The target is a GGDEF domain-containing protein from Burkholderiales.

Target sequence: MTERKRIEGELQEFATIDFLTQLPNRRHFVERIEQELARIRRADSRPAAVLTFDLDHFKTINDTWGHAMGDHALRCFAALLRNALQKHDFAGRIGGEEFAVVLPDASLDTATRFARRIQHQITETALLDGNQTIALTVSVGIALMHATDASADLSLLRSDGALYRAKERGRNRIECY

Starting binder: MTDEEFEELLESYKKELGPLRDLREQILRTAVQRFTKAGDFASLDKFIAQFAEIVEQRKRDAQ

Co-folded model of the target and the binder:
């Protein structure tokens, strides 16, 4: 019984949690975002905001400072997201250097303020290699999730499109769909 | 939708999927598989129309 419960707990964490950042993995995040769409459809509630984040020049960090430093940057960013979430907010690591956040019942203005806060905080996070500070910035795409979406993934696709525009326009910026 | 029909659809969007191709492809595959398995072709049509609209917006943004 106790051994079975321990093994079941470990399997559940493997299926739902990214081991490096301790955020929900892509699969678990997608399950949660589908639940939010279902909630919006059933309730007379405001849209949810979906934000996607991509660490700027992450490949360069790995190439210049090594993968251990890249992993540290991912953990630091994940901690910033985790600390900024409120009770019903949720986040996930959806790619190698890509993260997502859902803010239930949030306007684009609220989501933009959230993104600005994260973007500011990451620039103040010190990544150190000896006496050198490694600068870190993030690009952000924002979209709303609507009850009329055929699936929750469409809101993620829209925010990803805005994220692409942020990168094309010079990185270290926030774009809304 | 058959596997062949899906691969033709994916190929038609290949240029528009861009640098984050893997994520967008996964979204398309997952949604198509889910709606086809459920026999929910109304939702599949709606999804494809909304997906196409998003791809078109990305093309306009690239201009």
């Amino acid at each position: 019984m106790t051994e079975r419960k321990r093994i079941e707990g470990e399997l559940q964490e493997f299926a739902t949690i990214d081991f490096l950042t301790q955020l929900p993995n892509r699969r678990h995040f997608v399950e949660r975002i589908e639940q939010e769409l279902a909630r919006i459809r059933r309730a007379d509630s405001r849209p949810a905001a979906v934000l996607t984040f991509d660490l700027d020049h992450f490949k360069t960090i790995n190439d210049t400072w090594g993968h251990a430093m890249g992993d540290h940057a991912l953990r630091c960013f994940a901690a910033l997201l985790r600390n900024a979430l409120q009770k019903h907010d949720f986040a996930g690591r959806i790619g190698g250097e890509e993260f997502a956040v859902v803010l239930p019942d949030a306007s684009l203005d609220t989501a933009t303020r959230f993104a600005r806060r994260i973007q500011h905080q990451i620039t103040e996070t010190a990544l150190l290699d000896g006496n050198q500070t490694i600068a870190l910035t993030v690009s952000v795409g924002i979209a709303l999730m609507h009850a009329t979406d055929a699936s929750a993934d469409l809101s993620l696709l829209r925010s990803d499109g805005a994220l692409y525009r942020a990168k094309e326009r010079g990185r270290n910026r926030i774009e809304c769909y | 939708m058959t596997d062949e029909e899906f691969e033709e659809l994916l190929e038609s969007y290949k240029k528009e999927l861009g640098p984050l191709r893997d994520l967008r492809e996964q979204i398309l595959r997952t949604a198509v598989q889910r709606f086809t398995k459920a026999g929910d072709f109304a939702s599949l049509d709606k999804f494809i129309a909304q997906f196409a609209e998003i791809v078109e917006q990305r093309k306009r943004d690239a201009q």

Every structure and change in binding described here is computed, and none has been measured.

## Pro19→Gly

Is Pro19→Gly in the binder a help, a hindrance, or neither? A hindrance, by prediction. Pro19 sits in a loop and has no lasting contact with the target, yet the glycine variant cannot be placed reliably against it. Proline restricts the backbone while glycine frees it, so the loop's stiffness may matter.

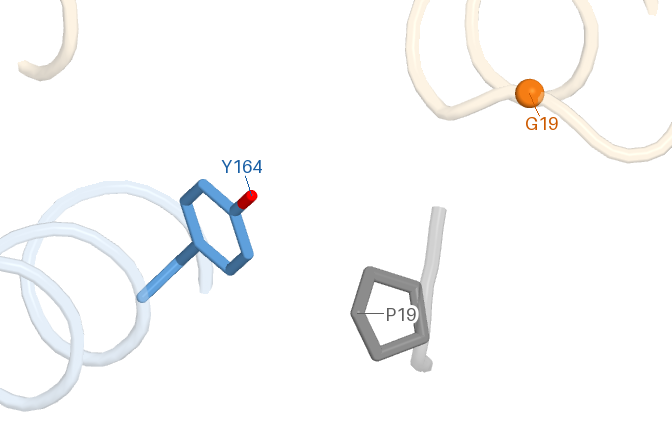
Pro19→Gly near target Tyr164, overlaid on the earlier pose, with the old side chain gray, the new one orange and target residues blue. Here and below, any dashes link polar atoms that lie close in one sampled model; the discussion ignores those that don't recur across predictions.

## Leu20→Lys

What's Leu20→Lys likely to do to binding? Diminish it, the prediction says. This loop leucine also lacks a steady partner on the target, and with lysine the binder's position becomes uncertain. Contacts don't explain the loss, though leucine may support the binder's own fold in a way a charged residue cannot.

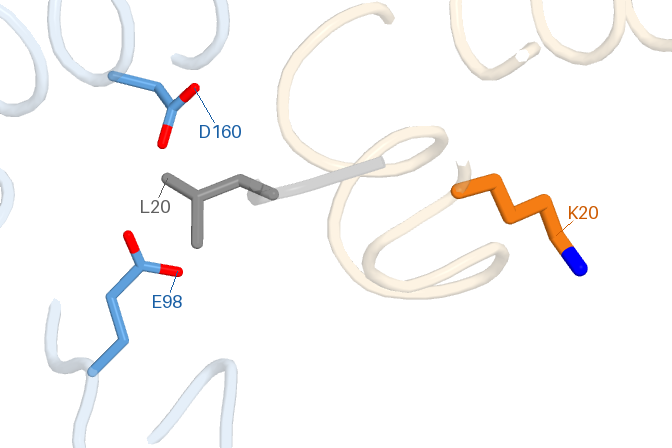
Leu20→Lys, overlaid on the earlier pose, with target Glu98 and Asp160.

## Phe51→Leu

If Phe51→Leu were made, would binding suffer? Yes, it is predicted to. Phe51, in the binder's third helix, rests against target Leu157, and with leucine no convincing arrangement of the complex emerges. Both residues are hydrophobic, but the shorter, branched leucine may lack the reach to fill this space.

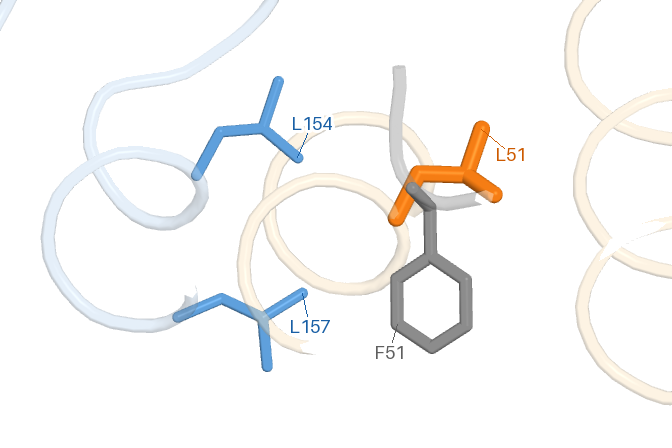
Phe51→Leu, overlaid on the earlier pose, with target Leu154 and Leu157.

## Gln50→His

What's the verdict on Gln50→His? A predicted hindrance. From the third helix, Gln50 hydrogen-bonds to the target backbone at Thr148 and Ala150 and lies against target Asp149 and Leu154. The histidine variant has no well-defined placement. A rigid ring probably cannot reproduce the bonds made by glutamine's flexible, amide-tipped side chain.

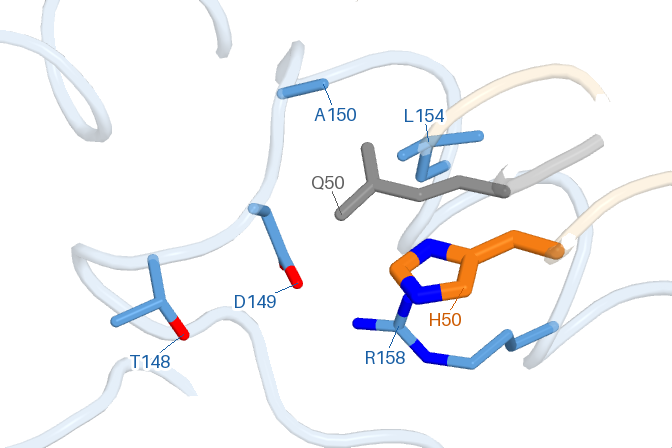
Gln50→His with target Thr148, Asp149, Ala150, Leu154 and Arg158.

## Asp61→Gly

How is Asp61→Gly likely to affect binding? It is expected to weaken it. Asp61, near the end of the third helix, forms a salt bridge with target Arg165. Glycine leaves the binding geometry in doubt, plausibly because it both removes the charge pair and loosens the helix.

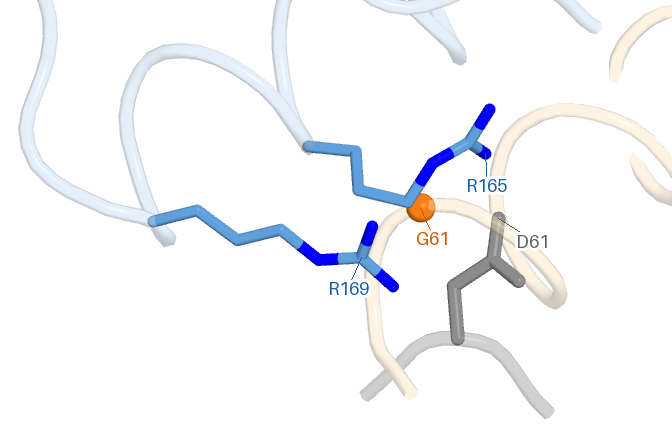
Asp61→Gly, overlaid on the earlier pose, with target Arg165 and Arg169.

## Ala31→Asn

Would binding suffer with Ala31→Asn? No, predicted binding improves greatly over the starting design. Ala31, in the second helix, makes no steady contact, whereas asparagine hydrogen-bonds to target Ser151 and Asp153. Its amide can both donate and accept hydrogen bonds, which appears to suit this polar patch.

Elsewhere, binder Leu23 gains a contact with target Asp160, while binder Arg24 loses its salt bridge to that residue. This variant becomes the best design so far, and Asn31 is carried forward.

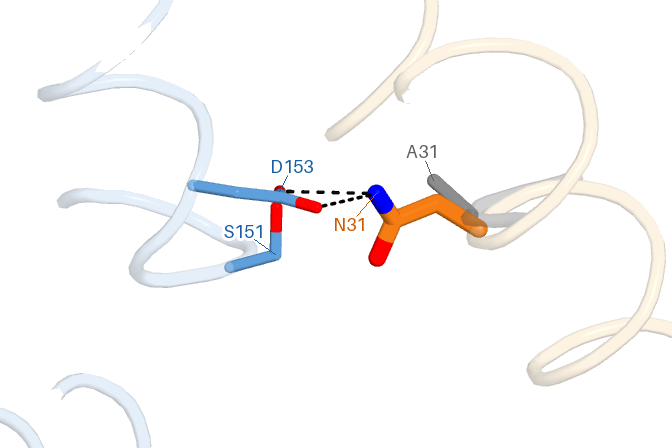
Ala31→Asn with target Ser151 and Asp153.

## Gln26→Trp/Asn31→Ala/Phe51→Met

Does Gln26→Trp/Asn31→Ala/Phe51→Met help, hinder, or do neither? It hinders predicted binding. In the second helix, Gln26 hydrogen-bonds to target Arg26, but tryptophan finds no stable contact here. Ala31 only grazes target Ser151 and Asp153, and Met51 trades phenylalanine's packing for light contact with target Leu154 and Leu157.

Binder Arg24 gains salt bridges to target Glu98 and Asp160, apparently too little to compensate. Losing the Asn31 hydrogen bonds is a plausible cause, though the three mutations cannot be separated.

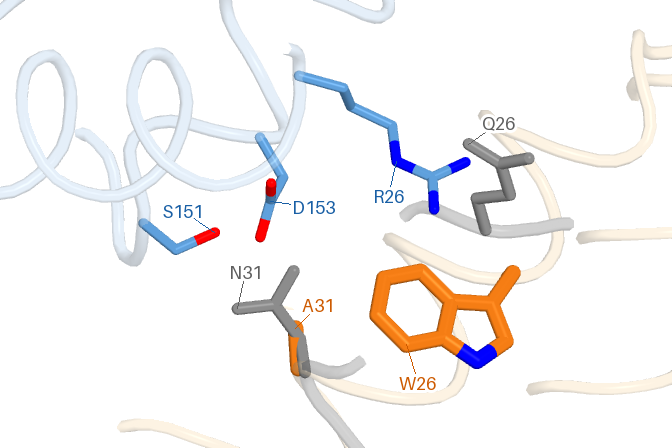
Asn31→Ala and Gln26→Trp with target Arg26, Ser151 and Asp153.

## Leu23→Tyr/Arg34→Lys/Phe47→Ile

What should we expect from Leu23→Tyr/Arg34→Lys/Phe47→Ile? Weaker predicted binding. In the second helix, Tyr23 lies against target Arg26 and Ile94 where leucine met target Asp160, and Lys34 drops arginine's salt bridge to target Glu34. In the third, Ile47 keeps the contact with target Leu154 and adds Ala150.

New salt bridges form elsewhere, but hydrogen bonds disappear from binder Gln26 to target Arg26 and from binder Asn31 to target Ser151. No single mutation can take the blame.

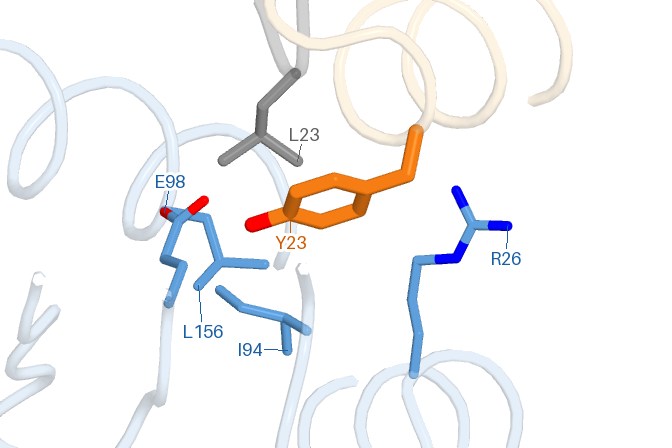
Leu23→Tyr, with the old binder overlaid on the new pose, beside target Arg26, Ile94, Glu98 and Leu156.

## Gln57→Met

If Gln57→Met were made, would binding suffer? No, it is predicted to hold about steady. Either side chain at this third-helix position leans on target Tyr177. They are similar in length, which suggests the contact doesn't need glutamine's polar tip. With no clear gain, Gln57 stays.

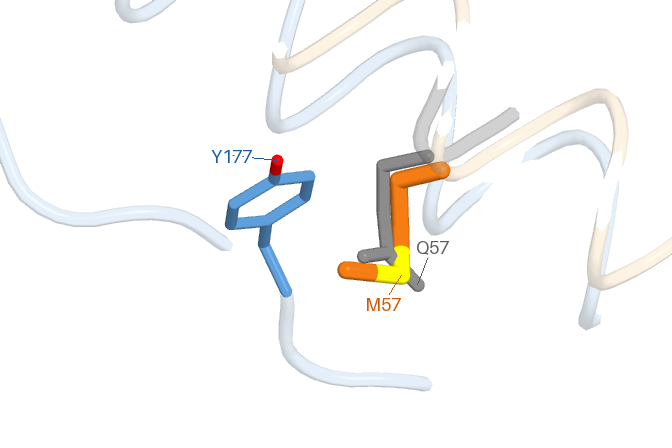
Gln57→Met with target Tyr177.

## Asn31→Glu/Ser43→Glu/Phe47→His

Is Asn31→Glu/Ser43→Glu/Phe47→His a help or a hindrance? A large hindrance, as computed. Beforehand, Asn31 bonds to target Ser151 and Asp153, Ser43 in the third helix brushes target Ala150, and Phe47 covers target Leu154. Afterward, no dependable complex is predicted. Glu31 might be repelled by target Asp153, and histidine is a more polar partner for a leucine, but their separate effects are unknown.

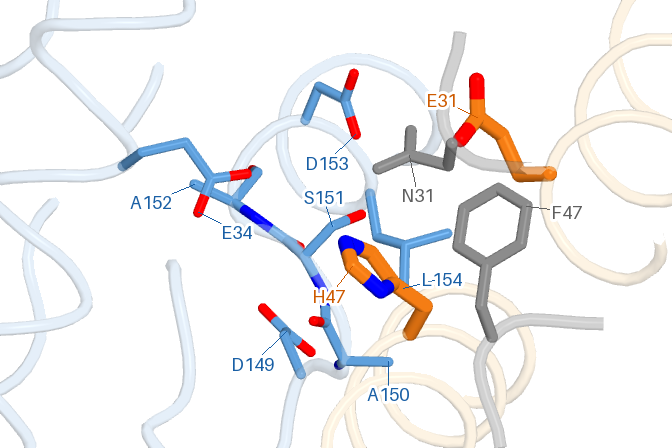
Phe47→His and Asn31→Glu, overlaid on the earlier pose, with target Glu34 and Asp149 through Leu154.

## Arg34→Lys

What's Arg34→Lys likely to do on its own? Next to nothing, in the prediction. The salt bridge to target Glu34 gives way to glancing contact with target Glu34 and Ser151. That bridge seems dispensable, at least while the positive charge remains, so this mutation alone probably doesn't explain the loss in the earlier triple. Arg34 is kept.

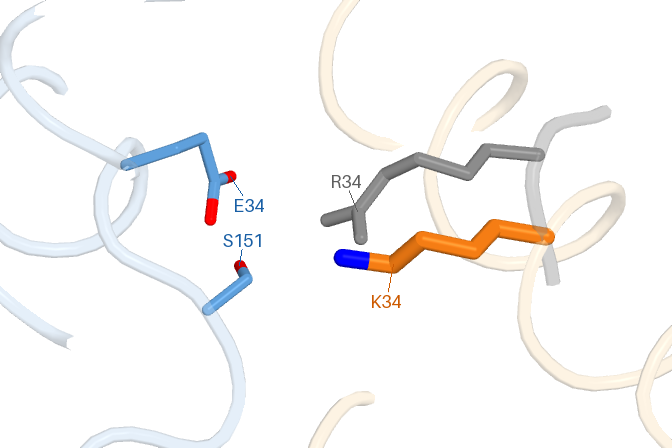
Arg34→Lys with target Glu34 and Ser151.

## Phe47→Asn

Would Phe47→Asn cost the binder anything? Yes, predicted binding suffers badly. Asparagine gives up the ring's contact with target Leu154 and hydrogen-bonds to target Ser151, while binder Asn31 loses its own bond to that serine. The new bond thus seems merely to replace an existing one, at the price of hydrophobic packing.

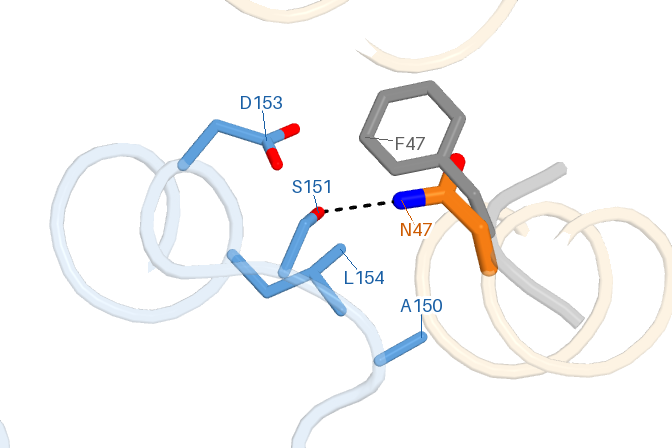
Phe47→Asn with target Ala150, Ser151, Asp153 and Leu154.

## Phe47→Asp

And the verdict on Phe47→Asp? A hindrance to modelled binding. Aspartate touches target Ala150 and bonds to target Ser151 instead of covering Leu154. The binder shifts, bringing its Leu20 against target Leu156, Leu157 and Asp160, and its Asn31 loses the bond to target Asp153.

Both small polar replacements point to a need for hydrophobic bulk here. The new Leu20 contacts may be why this loss is the smaller one.

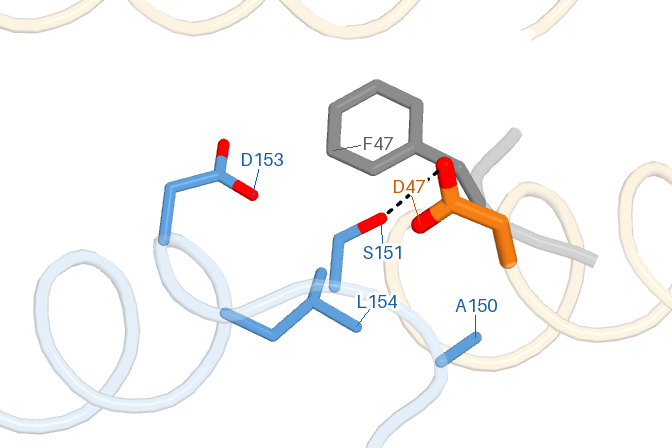
Phe47→Asp with target Ala150, Ser151, Asp153 and Leu154.

## Gln26→Ile/Arg34→Tyr/Asp61→Phe

What's Gln26→Ile/Arg34→Tyr/Asp61→Phe likely to do? Sharply diminish predicted binding. Ile26 still touches target Arg26 but cannot keep glutamine's hydrogen bond, and Tyr34 loses hold of target Glu34. Phe61 spreads over target Tyr164, Arg165 and Arg169, without aspartate's salt bridge.

Although binder Gln57 gains a hydrogen bond to target Tyr177, each mutation removes a polar interaction with a charged target residue. Together, those losses may outweigh the added packing.

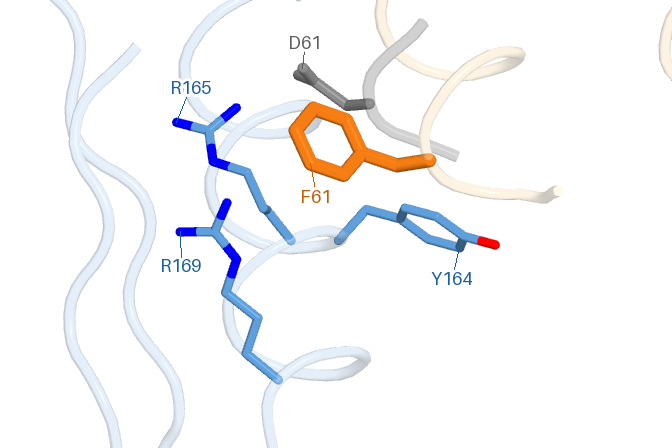
Asp61→Phe with target Tyr164, Arg165 and Arg169.

## Arg24→Glu/Gln26→Trp/Phe51→Met

If Arg24→Glu/Gln26→Trp/Phe51→Met were made, would binding suffer? No, it is predicted to improve. Trp26 exchanges glutamine's hydrogen bond for broader packing across target Arg26, Arg27 and Val30. Glu24, in the second helix, and Met51 both keep their predecessors' contact with target Leu157. Binder Leu23 picks up target Leu156, while binder Arg58 loses its salt bridge to target Asp160.

Tryptophan's broad ring suits arginine and valine side chains, and flexible methionine may reach where leucine could not. Yet both also appear in the earlier variant that fares worse, which has Ala31 and Arg24, so their value may depend on context. All three mutations are carried forward into the best design so far.

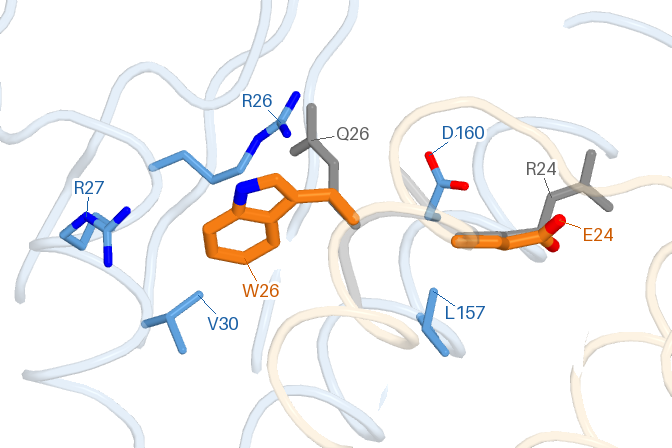
Gln26→Trp and Arg24→Glu with target Arg26, Arg27, Val30, Leu157 and Asp160.

## Thr30→Asp

Is Thr30→Asp a help, a hindrance, or neither? A predicted hindrance. Thr30, in the second helix, has no regular target partner, but aspartate puts a negative charge close to target Asp153. Repulsion is the likely explanation. Binder Ala62 also loses contact with target Tyr164, and Thr30 stays.

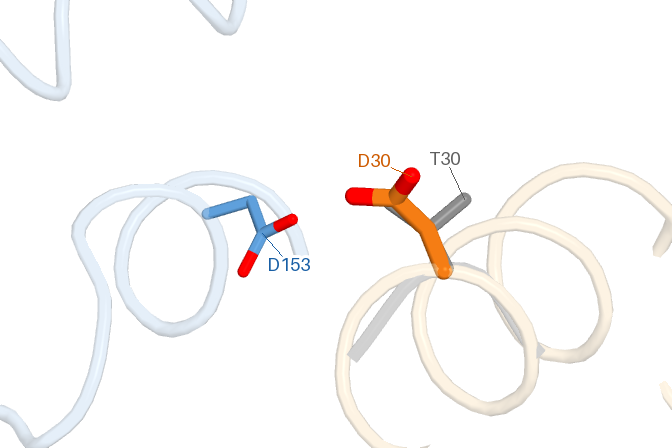
Thr30→Asp with target Asp153.

## What this target wants

The best design overall carries Arg24→Glu/Gln26→Trp/Ala31→Asn/Phe51→Met. It is predicted to bind far better than the start, with a confidently modelled interface.

Final binder: MTDEEFEELLESYKKELGPLRDLEEWILRTNVQRFTKAGDFASLDKFIAQMAEIVEQRKRDAQ

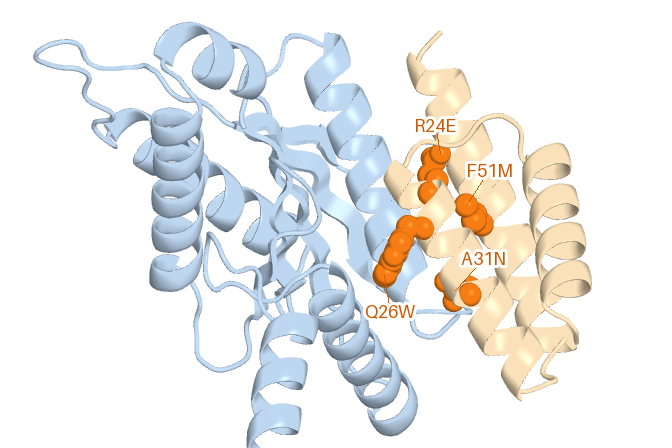
The final complex, with the target pale blue, the binder pale orange and side chains that differ from the start as orange spheres.

The predictions favor a hydrophobic center bordered by well-matched polar contacts. At the center, binder Ile27, Phe47, Met51 and Ile54 cover target Leu154 and Leu157. Position 47 appears to need hydrophobic bulk, and position 51 does well with phenylalanine or, in the final combination, methionine.

Around that center, the clearest gain comes from binder Asn31, whose neutral amide bonds to target Ser151 and Asp153. The predictions also favor glutamine at binder position 50 for the backbone of the target's loop, aspartate at 61 for target Arg165 and, alongside Glu24 and Met51, tryptophan at 26 for target Arg26, Arg27 and Val30. Binder positions 34 and 57 tolerate lysine and methionine, respectively.

They disfavor small polar residues at binder position 47, leucine at 51, negative charge beside target Asp153, and giving up several polar contacts at once for hydrophobic bulk. They also argue for keeping the binder's Pro19 and Leu20, which seem to matter even without a steady hold on the target.